Binder substitutions against ribosomal protein uL23

The target is large ribosomal subunit protein uL23.

Target sequence: MELIDVLIRPIQSEKADIVREKNSTYEFHVRKDANKIEIKKAIENIFQVKVKNVTTVIRKGKSKRLGRFEGHTPDRKRAYVTLASGHKLNIFEGA

Starting minibinder: PPSKVERTFDRIMRAARRILRDARREARRRGRKGGALTEADIVEAYAKIAKRIQEVIDEAKANQ

Here is the predicted structure of the unmutated complex.
């Protein structure tokens, strides 16, 4: 698996922003088949930072109704990536 | 609509994929089967990716 394919998208929410500011922990939606080692390498190589810790969780998908349309959100793997002291992901600055 | 951070992330990933595609094309031009990248090629490609990512982030900030 190529490292650039590991990260699907960043997660932004009030809770995610608080954890980012307080604990230097960044939330990403990642490929379900990606392991912690691959996630660490992807962040380090893409953003040129040092990663202290990675934890992952599977978020179960839900069926949702949007007006006359019915959809189902797939299961998603989220990664919580904590950076080493002094490191930040610049993409989140000014958000 | 996607957030500014999400749009910037999308630009970053598109640029990264382009850099890797170009590296594989160059490898093919030098006769490597299937555009195979050596470890040195991969390191160089990710150095270029890191530089391009910073440029994209800087551009996004400048366009506020």
């Amino acid at each position: 698996m190529e490292l650039i394919d590991v990260l699907i998208r960043p997660i932004q929410s009030e809770k995610a922003d608080i954890v980012r500011e307080k604990n230097s922990t960044y939330e990403f939606h990642v490929r379900k088949d990606a392991n912690k080692i691959e996630i660490k390498k992807a962040i380090e190589n893409i953003f040129q930072v040092k990663v202290k810790n990675v934890t992952t969780v599977i978020r179960k998908g839900k069926s949702k109704r949007l007006g006359r349309f019915e959809g189902h959100t797939p299961d998603r793997k989220r990664a919580y990536v904590t950076l080493a002291s002094g490191h930040k992901l610049n993409i989140f600055e000014g958000a | 609509p996607p957030s500014k951070v999400e749009r910037t992330f999308d630009r970053i990933m598109r640029a990264a994929r382009r850099i890797l595609r170009d590296a594989r094309r160059e490898a093919r031009r030098r006769g490597r089967k299937g555009g195979a990248l050596t470890e040195a090629d991969i390191v160089e490609a990710y150095a270029k990716i890191a530089k391009r990512i910073q440029e994209v982030i800087d551009e996004a900030k400048a366009n506020q």

All structures, and all verdicts on whether a change helps, harms or preserves binding, are computed rather than measured.

What does E6D do in the binder's first helix, where the glutamate only grazes target R9? Predicted affinity is about the same, and the starting design remains the incumbent, the best so far. The aspartate forms a salt bridge with R9, perhaps worth little because water competes for both charges.

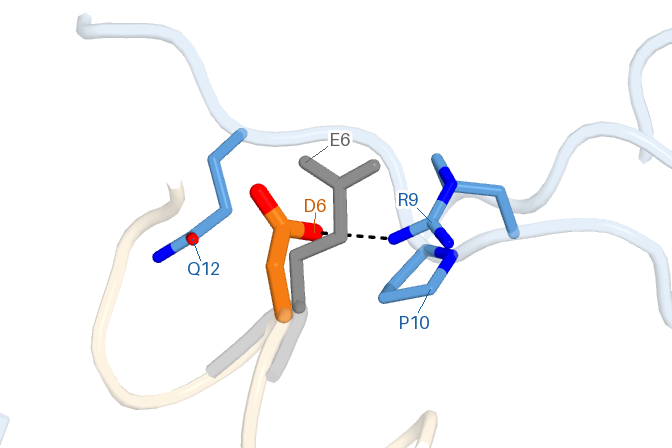
E6D beside target R9, P10 and Q12, with the old side chain gray, the new one orange and target residues blue. Here and below, any dashes link polar atoms that lie close in one sampled model; only those that persist from model to model count as bonds in the text.

How does V5I/M13I fare, given that binder V5 rests against target P10, Q12, I91 and F92, and M13 against target I4? The mutant is predicted to bind about as tightly and is set aside. Binder I5 also reaches target A95, while I13 nearly loses I4. The effects may cancel, or both may be small.

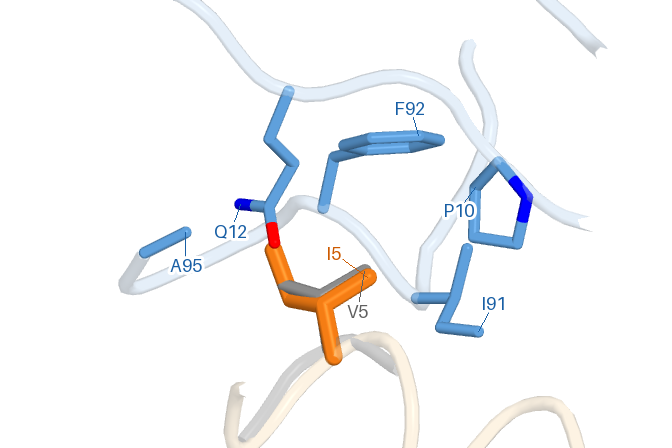
V5I among target P10, Q12, I91, F92 and A95.

What follows from S3L, which replaces a loop serine hydrogen-bonded to target Q12? The substitution is computed to be roughly neutral, so the incumbent stays. Leucine lies against target I91 instead, apparently an even trade of a polar contact for a nonpolar one.

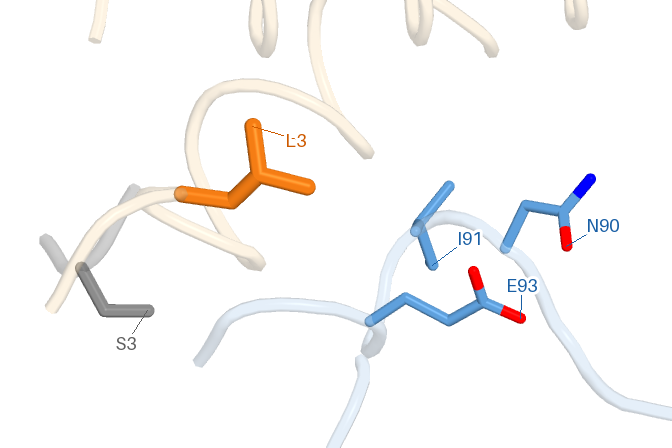
S3L near target N90, I91 and E93, with the old binder laid onto the new pose.

Binder E6 brushes target R9, and T8 leans on target I91; what is the effect of E6Q/T8V? Predicted affinity hardly moves, and neither substitution is kept. Both new side chains repeat the old contacts, suggesting that the glutamate's charge and the threonine's hydroxyl add little.

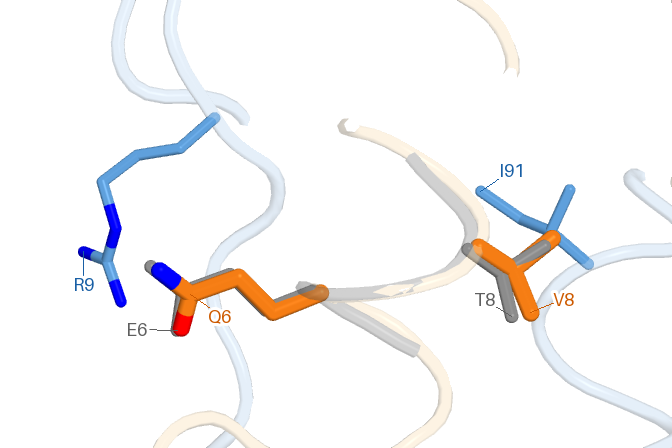
E6Q/T8V with target R9 and I91.

What about T8Y/F9S in the first helix, where T8 meets target I91 and F9 sits among target L7, I8, R9, P10 and I91? The mutant is expected to be a far weaker binder and is dropped. It cannot be placed reliably on the target, so its contacts are unknown. Losing the large phenyl ring is a likely cause, although a bulky tyrosine at position 8 could also interfere.

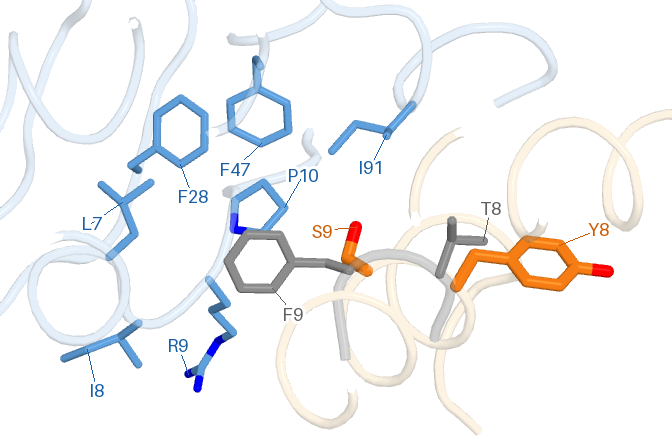
T8Y/F9S with target L7, I8, R9, P10, F28, F47 and I91.

How does K4R/K61I compare, when loop residue K4 has no lasting target contact and K61, in the second helix, lies against target E93 in a salt bridge? It is predicted to bind more tightly and becomes the incumbent. Binder R4 hydrogen-bonds to the backbone of target I91 and E93, I61 still touches E93, and binder M13 shifts from target I4 to I46. The new hydrogen bonds may outweigh the lost salt bridge, but neither substitution is tested alone.

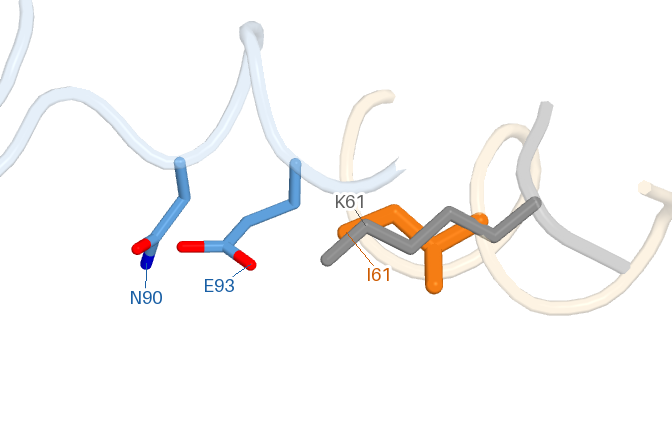
K61I beside target N90 and E93.

What comes of I42H/V56I, at second-helix positions that make no steady contact with the target? Predicted affinity rises, and both substitutions are carried forward. Binder H42 hydrogen-bonds to target E2, which also gains a hydrogen bond from binder Y46 and contact with L20. Binder I56 stays off the interface. Better pairing of the target's carboxylate is a plausible reason, though I56 could contribute indirectly.

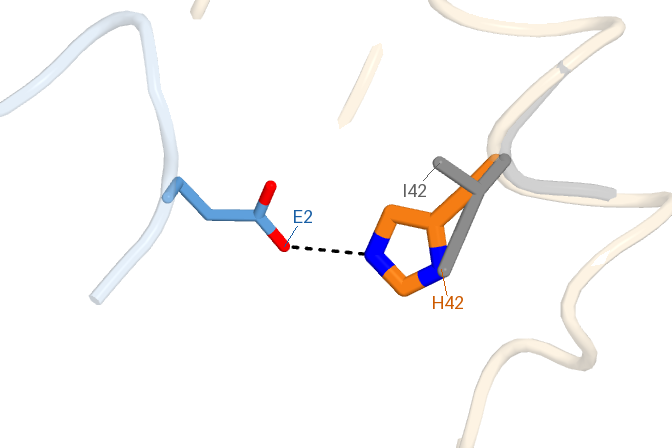
I42H beside target E2.

In the incumbent, first-helix D10 forms a salt bridge with target R9; what does D10P do? It is computed to be about neutral and is not adopted. Proline makes no steady target contact, binder E6 also loses a bridge to R9, and binder I12 gains target F47. Proline usually strains a helix, and the contacts do not clearly explain its tolerance here.

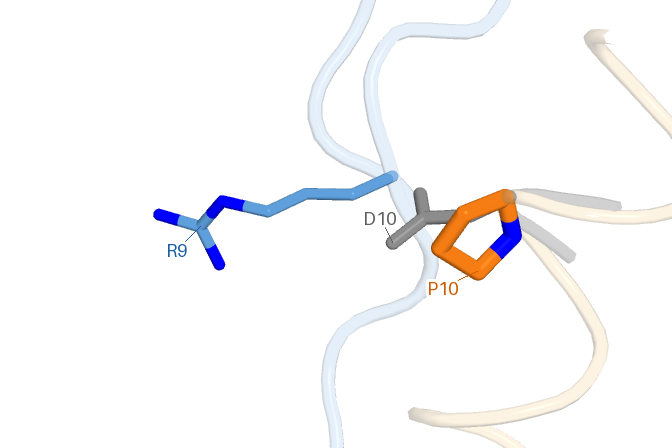
D10P beside target R9.

Where does S3Y/I53N stand, given that binder S3 hydrogen-bonds to target Q12 and I53, in the second helix, touches target I46? The mutant is expected to be a stronger binder and takes over as incumbent. Binder Y3 hydrogen-bonds to the backbone of target I91 and covers G94 and A95, while N53 bonds to the backbone of target I46. The binder's V5 backbone gains a bond to target Q12, F9 reaches target F47, and I12 reaches target I91, although R4 loses its hydrogen bonds and E6 its salt bridge. Tyrosine may help by securing the target's C-terminal end, but this pair cannot apportion the credit.

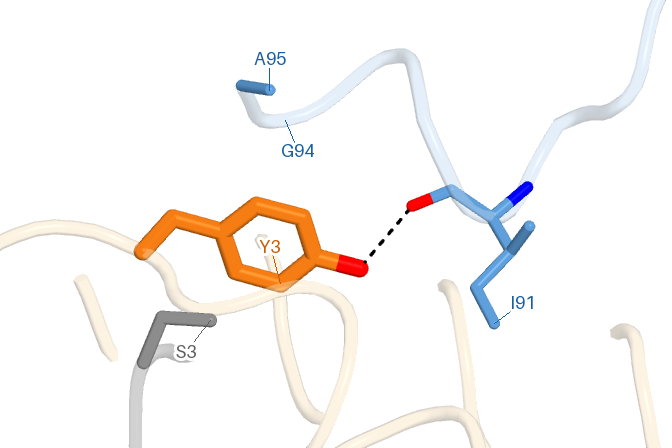
S3Y with target I91, G94 and A95, the old binder laid onto the new pose.

What happens with I57M/I61M, where binder I57 rests on target N90 and I91, and I61 now on target G94? Predicted affinity falls sharply, and the incumbent stands. M57 keeps only I91, and M61 just skims target N90 and E93. Binder Y3 loses its hold on target I91, G94 and A95, which probably outweighs contacts gained with target Q12 and E2.

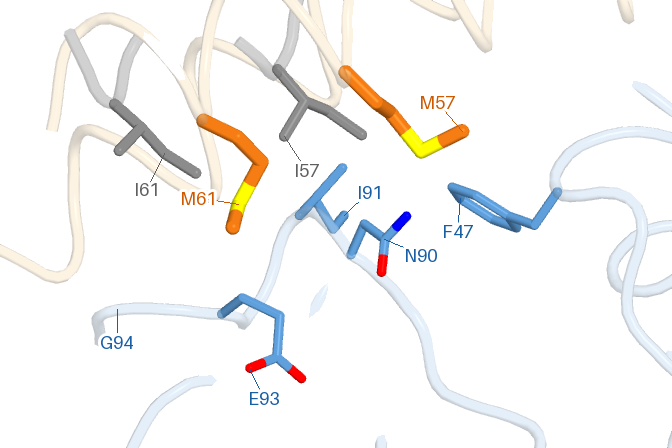
I57M/I61M with target F47, N90, I91, E93 and G94.

And I57M alone, replacing the isoleucine that meets target N90 and I91? It too is predicted to bind far more weakly and is rejected, so this substitution suffices for a large loss. Methionine touches both residues, yet binder Y3 again loses its contacts. The branched, less flexible isoleucine may shape this patch in a way methionine cannot.

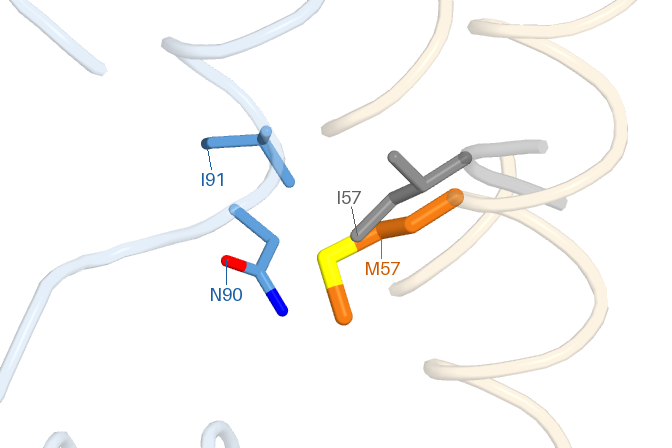
I57M beside target N90 and I91.

What is the result of I61S, at the isoleucine lying against target G94? It is computed to be unfavorable, and I61 stays. Serine scarcely reaches target E93, and binder Y3 comes away from the target's end, despite gains around target E2. A larger nonpolar side chain may help hold that end in place.

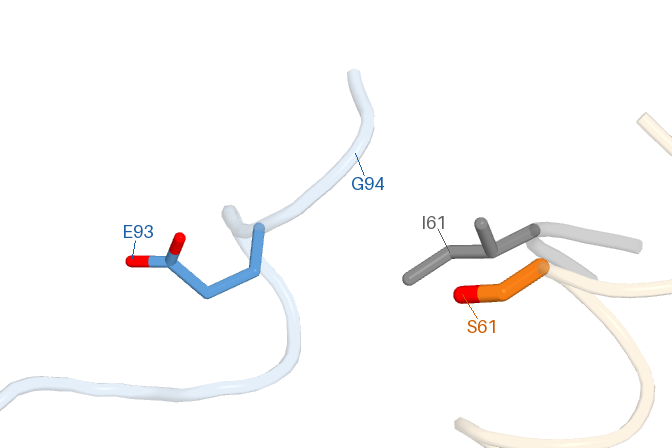
I61S beside target E93 and G94.

How does Q54K fare, where the second-helix glutamine hydrogen-bonds to target N90? The mutant is about level by the score, leaving the incumbent in place. Lysine finds no steady partner, and binder R17 and I61 lose contacts, while L20, H42 and Y46 engage target E2. The bond to N90 seems dispensable, or its loss is offset.

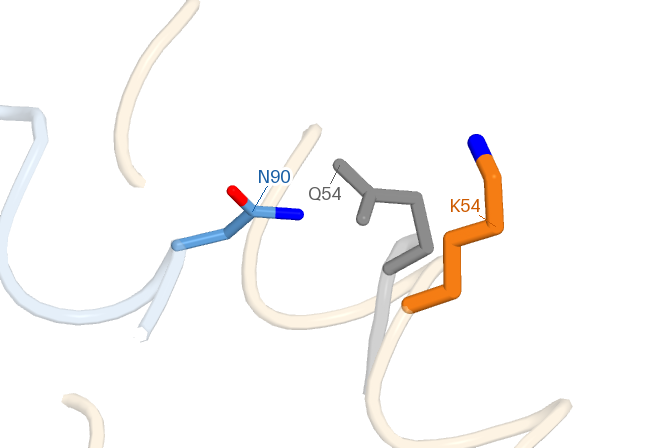
Q54K beside target N90.

Binder L20, in the first helix, sits against target I4; what does L20E bring? Predicted affinity falls, so leucine is retained. Glutamate still touches I4 but puts a negative charge near target E2, and binder A16 loses I4. Repulsion between the carboxylates is the likely cost.

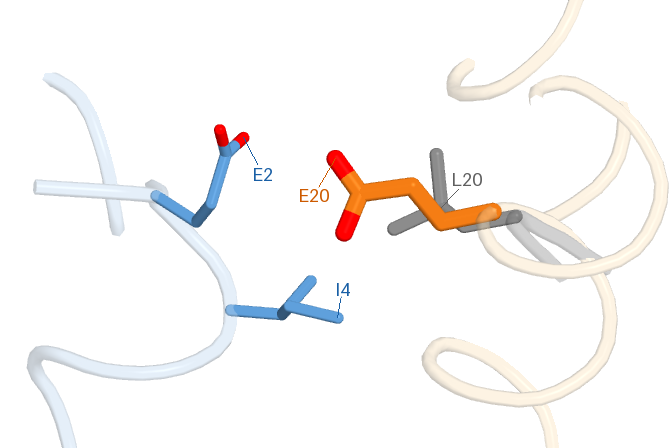
L20E with target E2 and I4.

What of Y3I, where the tyrosine bonds to the backbone of target I91 and lies over G94 and A95? The mutant is expected to be a weaker binder and is not kept. Isoleucine touches I91 and G94, but its side chain cannot hydrogen-bond, and binder V5, E6 and I12 also lose contacts. Together with the neutral S3L, this suggests that nonpolar bulk alone cannot match tyrosine's ring and hydroxyl.

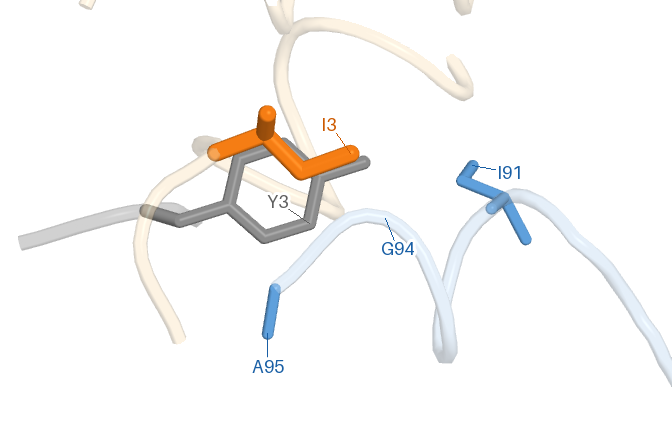
Y3I with target I91, G94 and A95.

How does V5T/A16G compare, when binder V5 nestles among target P10, Q12, I91 and F92, its backbone bonded to Q12, and A16 touches target I4? It is predicted to bind more weakly, and the incumbent holds. Threonine bonds to the backbone of I91 but loses P10 and the bond to Q12, while glycine hardly meets I4. Poorer nonpolar packing, glycine's tendency to loosen helices, or both may be responsible.

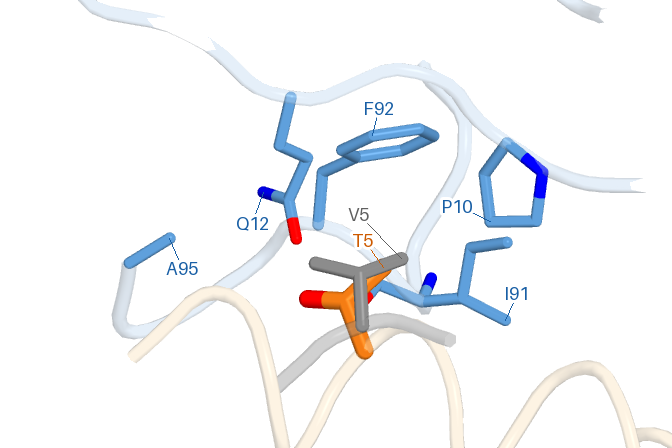
V5T among target P10, Q12, I91, F92 and A95.

What does N53A do, given that the asparagine hydrogen-bonds to the backbone of target I46? Predicted affinity rises, making this mutant the incumbent. Alanine only grazes I46. Binder L20, H42 and Y46 engage target E2, while I12, M13 and R17 give up contacts. The same E2 contacts appear in mutants predicted to be weaker, so they cannot alone explain the gain. Possibly burying the polar amide costs more than its hydrogen bond returns.

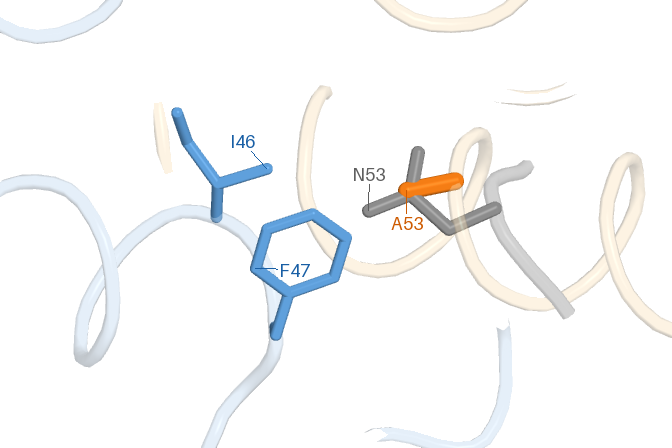
N53A beside target I46 and F47.

The best design overall carries S3Y/K4R/I42H/I53A/V56I/K61I. It is predicted to bind far more tightly than the start, with a confidently modelled interface.

Final sequence: PPYRVERTFDRIMRAARRILRDARREARRRGRKGGALTEADHVEAYAKIAKRAQEIIDEAIANQ

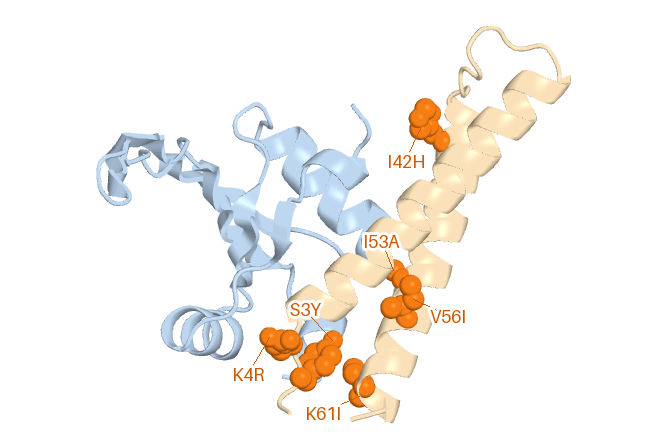
The final complex, with the target pale blue, the binder pale orange and side chains that differ from the start as orange spheres.

The predictions favor a binder that surrounds target I91 and its neighbors with well-fitted, largely nonpolar side chains. That means isoleucine at binder position 57, tyrosine at 3 to bond to the target's backbone and cover its tail, and isoleucine over serine at 61. Binder F9 and a branched nonpolar residue at 5 also appear to carry this surface, although that evidence comes from paired substitutions. At 53, facing target I46, alanine is preferred to asparagine.

Around target E2 and I4, the favored design offers nonpolar A16 and L20, with H42, Y46 and R24 as partners for the carboxylate. Salt bridges to target R9 and the hydrogen bond to target N90 seem to matter little. The predictions argue against methionine at 57, a negative charge at 20, isoleucine in place of Y3, and the pairs T8Y/F9S and V5T/A16G.